# Editing an antibody Fv against a bacterial DRTGG domain-containing protein

Target, the DRTGG domain-containing protein: MLLRDIVPLLDAVVLSGRRWLDIDIGRAFSSDLMSDVLAFSPEGTLLLTGLTNIQVVRTCEISGICAVLFVRGKVPGQQVIELAEQFNLPLLACNYSMFEASGRLFQSGVKGCR

Starting Fv: VH: QVQLVQSGAEVKKPGSSVKVSCKASGGSSRSDESSWVRQAPGQGLEWMGSIKPLVNKRNYAQKFQGRVTITADESTSTAYMELSSLRSEDTAVYYCARVDVYGFEHWGQGTLVTVSS VL: DIQMTQSPSSVSASVGDRVTITCRASQGIRKNLNWYQQKPGKAPKLLIYAADRLQSGVPSRFSGSGSGTDFTLTISSLQPEDFATYYCQQDFSLWTFGQGTKVEIK

Backbone model:
């Protein structure tokens, strides 16, 4: 599914990175533990997280994460958004919990990471 | 459906300012971003600026930088565009629009601002 | 600033004609290109988003194509209600409209 199609699926908002909404999302990883993101997230994975600090974006750059979905209505600060833009990393947010957002994505055909 | 209702037409003198309001009502929206576009008589569409209150971000077209201020009041679902130091070439219809992943899906009815001596 | 150049500036056409309007971006914009229709005295109406996706409620005679720098809006069989001005818009980096293409009755 395309990143832009996640918006209506999760009643999400696009925080930044509108230019990348045509990327294809086949895999997702849901975690607040950045060491697990580094270890288990293949290149091109969508990250779901409740963390909004700068280290999320730095971890995504290293791991080749293609987009971030913040859960529980969390929105990062402007410094985080600016760094994500430098890394061409689109950021979305939704009000669902991590479990609910993950479940809806999985039911729509997005696969997990092992 | 979201509906956008703008404030009424205004006649202004050169050097003054105008503030146009845009109130959203009805329906649901997948975005909080509001955009402002103007159109001089017989001319094309010209993007002026936008506001995304959720991330406290404002962007202005270079042509309007320093003259335009865009604000939003979340409690009343109203966005505002203020243009200062008006000139006769600022005579135009001013539109607000809501921005989502589908572009400018919802537009206000437009507000005619006439700048004349 | 990404500049958007439409061609032609105007088209004189008859009901039933196939009309093609092009839009060129000054740099690559992927598929971040929207098309709008505007009738005199009315706000613009979104027709096509993401270069080739038809907005809900828009007739299937409208179609879009292209990616990168070159984009096309096609009206397969012009109807009386299609006489209007058409604008492209990039949404890759902020927002820029093309100068417009007026479709007039022949």
């Amino acid at each position: 599914m395309l990143l832009r199609d996640i918006v209506p699926l999760l009643d999400a908002v696009v925080l930044s990175g509108r230019r990348w909404l045509d990327i294809d999302i086949g895999r997702a990883f849901s975690s607040d533990l950045m060491s697990d993101v580094l270890a288990f997230s293949p290149e091109g994975t969508l990250l779901l997280t409740g963390l909004t600090n700068i280290q999320v974006v730095r971890t995504c750059e290293i791991s080749g994460i293609c987009a971030v979905l913040f859960v529980r209505g969390k929105v990062p600060g402007q410094q985080v958004i600016e760094l994500a833009e430098q890394f061409n990393l689109p950021l979305l947010a939704c009000n669902y919990s991590m479990f609910e957002a993950s479940g809806r994505l999985f039911q729509s055909g997005v696969k997990g990471c092992r | 459906q979201v509906q956008l209702v703008q404030s009424g037409a205004e006649v202004k003198k050169p050097g003054s300012s105008v503030k146009v309001s845009c109130k959203a009502s009805g329906g649901s929206s997948r975005s909080d971003e509001s955009s402002w576009v103007r159109q001089a008589p017989g001319q094309g569409l010209e993007w002026m600026g936008s506001i995304k209150p959720l991330v406290n971000k404002r962007n202005y077209a270079q042509k309007f930088q320093g003259r335009v201020t865009i604000t939003a009041d979340e409690s009343t679902s109203t966005a505002y565009m203020e243009l200062s130091s008006l000139r006769s070439e600022d005579t135009a219809v001013y539109y607000c629009a809501r921005v989502d992943v589908y572009g400018f899906e919802h537009w206000g009815q437009g507000t005619l601002v006439t700048v004349s001596s | 600033d990404i500049q958007m150049t439409q061609s032609p500036s105007s088209v004189s056409a008859s009901v039933g004609d196939r009309v093609t309007i092009t839009c060129r971006a000054s740099q690559g914009i992927r598929k971040n290109l929207n098309w709008y229709q505007q009738k005199p005295g009315k706000a613009p109406k979104l027709l096509i988003y993401a270069a080739d996706r038809l907005q809900s409620g828009v007739p299937s005679r409208f179609s879009g194509s292209g990616s990168g720098t070159d984009f096309t809006l096609t009206i397969s069989s012009l109807q009386p209600e299609d006489f209007a001005t058409y604008y492209c818009q990039q949404d890759f980096s902020l927002w820029t409209f093309g100068q417009g293409t007026k479709v007039e009755i022949k």

Binder residues are marked HC (heavy chain) or LC (light chain) and numbered sequentially along each chain; unmarked residues belong to the target. All structures and binding outcomes here were computed rather than measured.

The site combined a hydrophobic patch (Val13, Leu15, Val75, Ile81) bordered by Glu85, a charged loop from Arg18 to Asp22, and a helix carrying Arg4 and Asp5. CDR-H2 faced the patch, while CDR-H3 and the light chain met the loop and helix.

## Round 1: LC Asp91Val + LC Phe92Gln

LC Asp91 formed a salt bridge with Arg18, and LC Phe92 held Arg19 by packing and a backbone hydrogen bond. The edits seemed to diminish predicted affinity greatly, and the starting design remained the template. No reliable pose emerged; losing both an acid and an aromatic ring beside two arginines was a plausible cause.

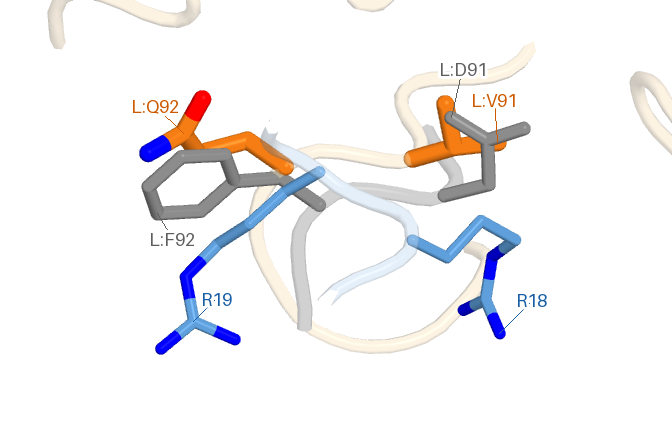
LC Asp91Val + LC Phe92Gln beside Arg18 and Arg19, with old side chains gray, new ones orange and target residues blue. Throughout, dashed lines are the polar contacts of just the one model drawn; the discussion ignores those that don't recur across predictions.

## Round 2: HC Lys57Arg + LC Asp91Glu

HC Lys57 paired with Glu85, and LC Asp91 with Arg18. Once the edits were made, the modelled interaction was strengthened, and this design became the template. Both salt bridges persisted. The longer side chains may have reached their partners more comfortably, though neither edit was tested alone.

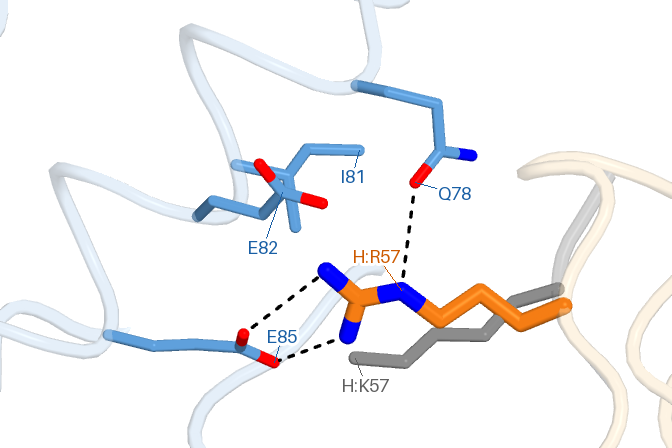
HC Lys57Arg near Gln78, Ile81, Glu82 and Glu85.

## Round 3: HC Val99Phe + LC Arg53Ala

HC Val99 grazed Arg18, while LC Arg53 bridged to Asp5 despite lying near the like-charged Arg4. The effect was to lower predicted affinity sharply, so the template stood. The complex could not be modelled confidently. Either the deleted charge or the bulky ring could have been responsible.

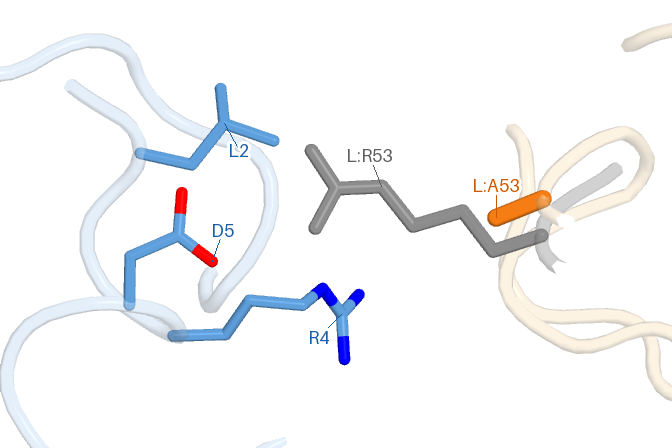
LC Arg53Ala near Leu2, Arg4 and Asp5.

## Round 4: HC Tyr102Pro + LC Ser93Lys

HC Tyr102 brushed Pro8 and Arg18, and LC Ser93 just reached Arg19. The edits greatly weakened predicted binding and were dropped. No dependable pose remained. Proline may have distorted CDR-H3, or lysine may have repelled the target's arginines.

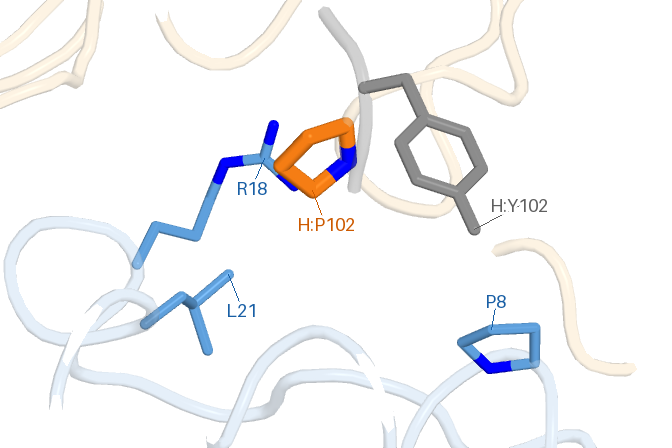
HC Tyr102Pro near Pro8, Arg18 and Leu21.

## Round 5: HC Leu54Val + LC Phe92Tyr

HC Leu54 rested against Val13, Leu15 and Val75, and LC Phe92 against Arg19. The pair appeared to diminish computed affinity and was set aside. LC Tyr92 kept the Arg19 contacts, but HC Val54 reached only Leu15, suggesting that valine was too short to cover the patch.

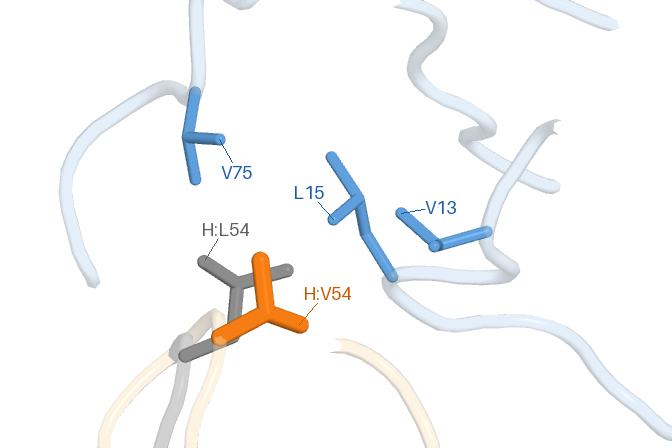
HC Leu54Val beside Val13, Leu15 and Val75.

## Round 6: HC Lys52Leu + HC Asn56Asp

HC Lys52 hydrogen-bonded to the Val14 backbone and touched Leu15; HC Asn56 had no lasting contact. With these edits the predicted interaction was strengthened, and both entered the template.

HC Leu52 settled against Val13, while HC Asp56 still lacked a partner. Arg18 switched its salt bridge from LC Glu91 to HC Glu33, LC Ala50 met Arg4, and HC Leu54 left Leu15. Leucine plausibly suited the nonpolar patch, and both edits reduced positive charge on a binder facing several arginines.

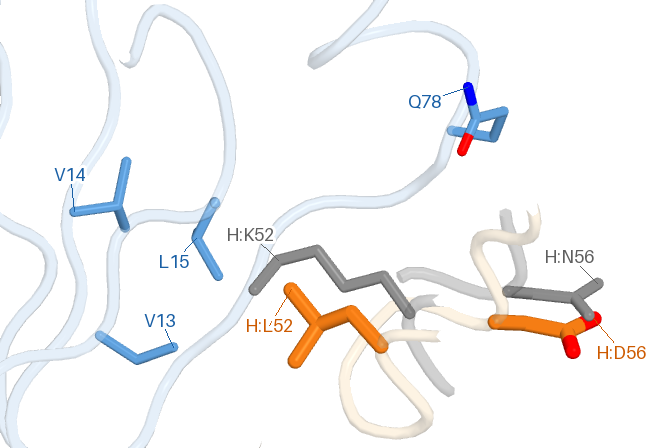
HC Lys52Leu + HC Asn56Asp near Val13, Val14, Leu15 and Gln78.

## Round 7: HC Arg57Ile + HC Val99Ile

HC Arg57 now hydrogen-bonded to the Leu15 backbone, and HC Val99 lightly touched Arg18. The result was much lower predicted affinity, and the template was retained. HC Ile57 contacted Ile81, HC Ile99 contacted Arg18, and HC Tyr102 reached Arg4. The added packing apparently could not replace arginine's hydrogen bond.

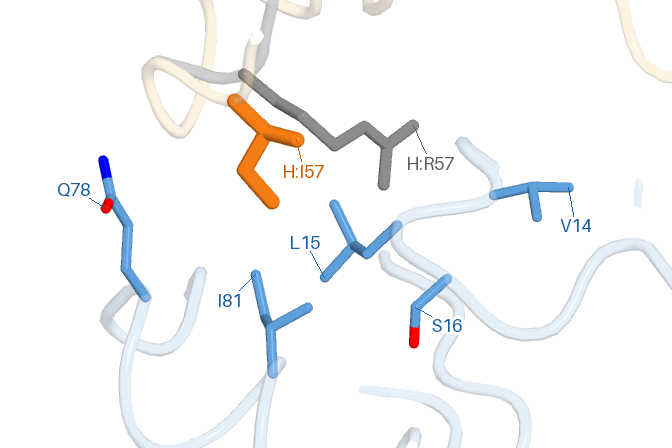
HC Arg57Ile near Leu15, Gln78 and Ile81.

## Round 8: HC Val99Trp + HC Asp100Gln

HC Val99 skimmed Arg18, to which the backbone of HC Asp100 was hydrogen-bonded. The edits weakened modelled binding and were discarded. HC Trp99 spread over Val14, Arg18 and Leu21, but HC Gln100 held no persistent contact. The large ring may have pushed its neighbor out of position.

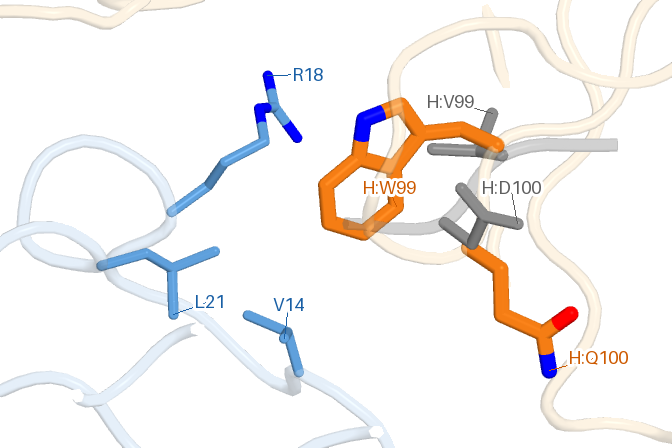
HC Val99Trp + HC Asp100Gln near Val14, Arg18 and Leu21.

## Round 9: HC Leu54Ile + LC Phe92Tyr

HC Leu54 lay against Val13 and Val75, and LC Phe92 against Arg19. The pair seemed to leave predicted affinity about intact, and the template did not change. HC Ile54 kept only Val75, LC Tyr92 preserved the Arg19 contacts, and HC Val101 gained packing against Arg4. Small losses and gains may have cancelled.

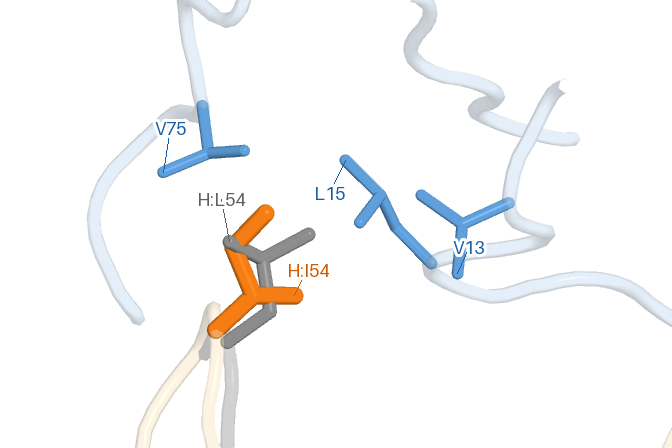
HC Leu54Ile beside Val13, Leu15 and Val75.

## Round 10: HC Leu52Pro + HC Leu54Thr

Both leucines touched Val13, and HC Leu54 also touched Val75. Once they were replaced, the computed interaction was severely undermined, so the template stood. HC Pro52 disengaged, HC Thr54 kept only Val13, and HC Val55 lost Ile81. Contacts shifted in other loops too, suggesting that a reshaped, less hydrophobic CDR-H2 had reseated the Fv.

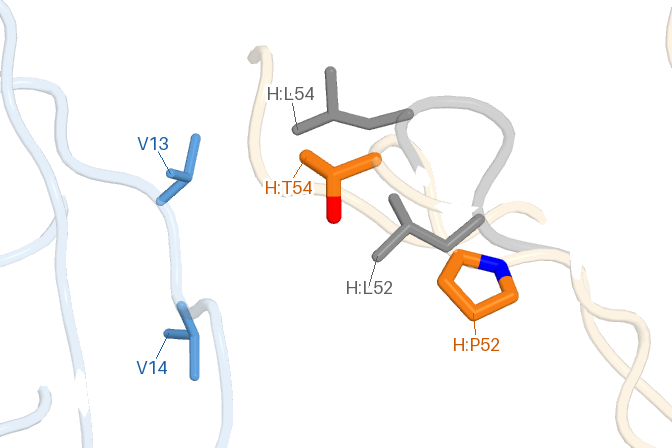
HC Leu52Pro + HC Leu54Thr near Val13 and Val14, with the old binder laid onto the new pose.

## Round 11: HC Leu54Ile + HC Val99Gln

HC Leu54 covered Val13 and Val75, while HC Val99 scarcely met Arg18. Together the edits lowered predicted affinity and were not kept. HC Ile54 again held only Val75. HC Gln99 pressed against Arg18, but LC Glu91 and LC Trp95 lost their packing there, and HC Val101 lost its backbone bond to Arg4. Given round 9, glutamine was the likelier cause.

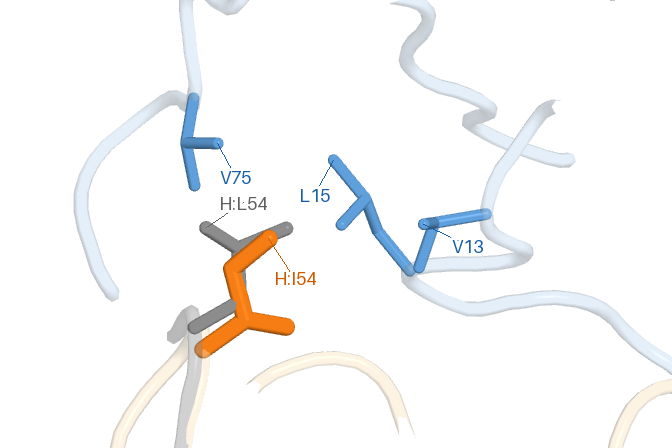
HC Leu54Ile with Val13, Leu15 and Val75.

## Round 12: HC Arg57Tyr + HC Asp100Trp

HC Arg57 bonded to the Leu15 backbone, and HC Asp100 through its own backbone to Arg18. The edits weakened predicted binding drastically and were rejected. HC Tyr57 lay across Gln78, Ile81 and Glu82, while HC Trp100 kept the Arg18 bond and added Val7 and Pro8. Despite further gains elsewhere, hydrogen bonds to Leu15 and Arg4 and the LC Arg53 bridge to Asp5 disappeared, and these losses probably dominated.

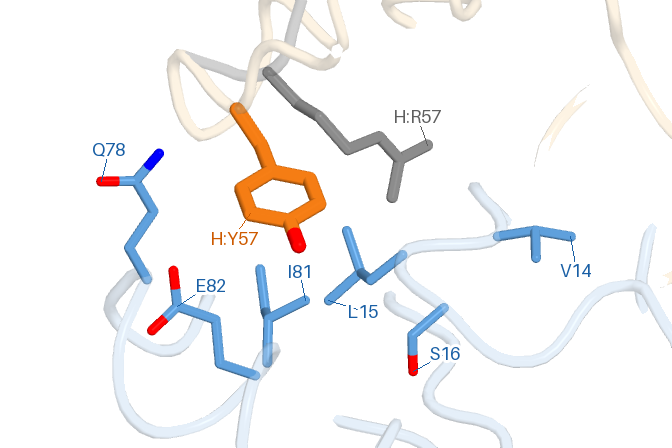
HC Arg57Tyr near Leu15, Gln78, Ile81 and Glu82.

## Round 13: HC Arg57Ile + LC Glu91Asp

HC Arg57 held the Leu15 backbone, and LC Glu91 leaned on Arg18. The pair seemed to diminish computed affinity steeply, leaving the template in place. HC Ile57 touched Ile81, and LC Asp91 still met Arg18. As in rounds 7 and 12, removal of the arginine was the likely problem, though it was never isolated.

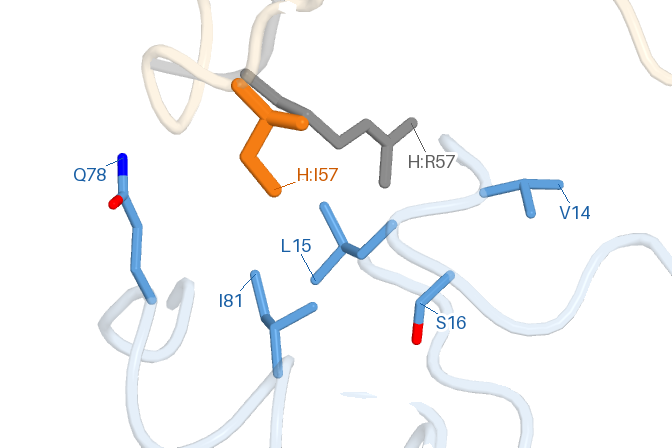
HC Arg57Ile with Leu15, Ser16, Gln78 and Ile81.

## Round 14: HC Asp100Thr + LC Phe92Tyr

HC Asp100 made a backbone bond to Arg18, and LC Phe92 made one to Arg19 while lying against it. After the edits, the predicted interaction was strengthened, giving a new template.

These contacts all survived. Arg18 returned its salt bridge from HC Glu33 to LC Glu91 and lost touch with LC Trp95, while HC Val101 packed against Arg4. Since pairs containing LC Tyr92 had brought no gain before, threonine may have mattered more, but its own contacts did not show why.

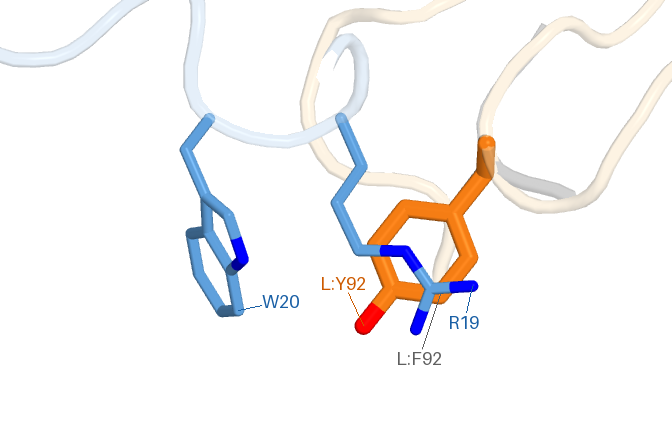
LC Phe92Tyr beside Arg19 and Trp20.

## Round 15: HC Leu52Pro + LC Tyr92Arg

HC Leu52 sat against Val13, and LC Tyr92 against Arg19. The outcome was far lower predicted affinity, and both edits were dropped. HC Pro52 again disengaged, HC Leu54 traded Val75 for Leu15, and HC Arg57 lost its hydrogen bond. LC Arg92 contacted Arg19 and Trp20 but brought like charges together. Loop distortion and repulsion could both have contributed.

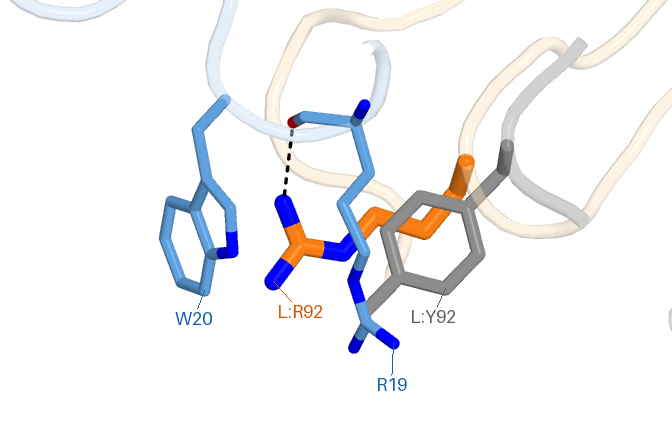
LC Tyr92Arg beside Arg19 and Trp20.

## Round 16: HC Val55Ile + LC Lys31Thr

HC Val55 nestled among Leu15, Val75 and Ile81, and LC Lys31 grazed Asp22. The edits had little effect on predicted binding and were not adopted. HC Ile55 lost Val75 while LC Thr31 hydrogen-bonded to Asp22, perhaps an even exchange.

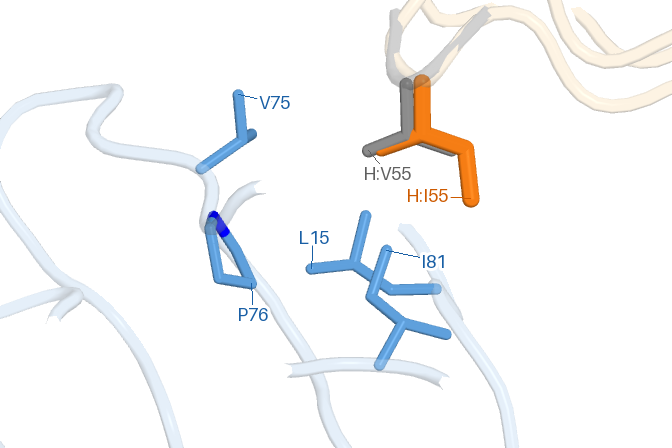
HC Val55Ile near Leu15, Val75, Pro76 and Ile81.

## The final design and what the target wants

The best design came from round 14, with far better predicted binding than the start. It carried HC Lys52Leu + HC Asn56Asp + HC Lys57Arg + HC Asp100Thr + LC Asp91Glu + LC Phe92Tyr.

Final Fv: VH: QVQLVQSGAEVKKPGSSVKVSCKASGGSSRSDESSWVRQAPGQGLEWMGSILPLVDRRNYAQKFQGRVTITADESTSTAYMELSSLRSEDTAVYYCARVTVYGFEHWGQGTLVTVSS VL: DIQMTQSPSSVSASVGDRVTITCRASQGIRKNLNWYQQKPGKAPKLLIYAADRLQSGVPSRFSGSGSGTDFTLTISSLQPEDFATYYCQQEYSLWTFGQGTKVEIK

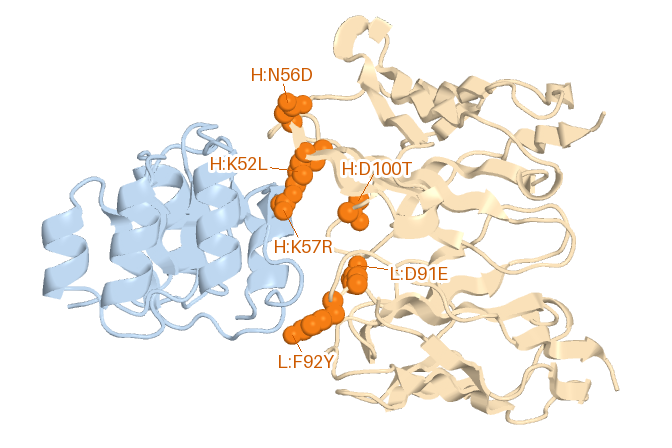
The final complex, with the target pale blue, the binder pale orange and side chains differing from the start as orange spheres.

Although edits always came in pairs, the predictions favored aliphatic side chains at HC 52, 54 and 55 over the hydrophobic patch, with HC Arg57 engaging the Leu15 backbone and Glu85. At the charged loop they favored an acid at LC 91 for Arg18, an aromatic ring at LC 92 for Arg19, and compact residues at HC 99 and 100. HC Val101, LC Arg30, LC Asn32 and LC Arg53 supported the interface at Val7, Asp22, Arg19 and Asp5, respectively.

They disfavored proline at HC 52 or 102, shorter side chains at HC 54, added positive charge near Arg19, and extra packing bought at the cost of hydrogen bonds or salt bridges.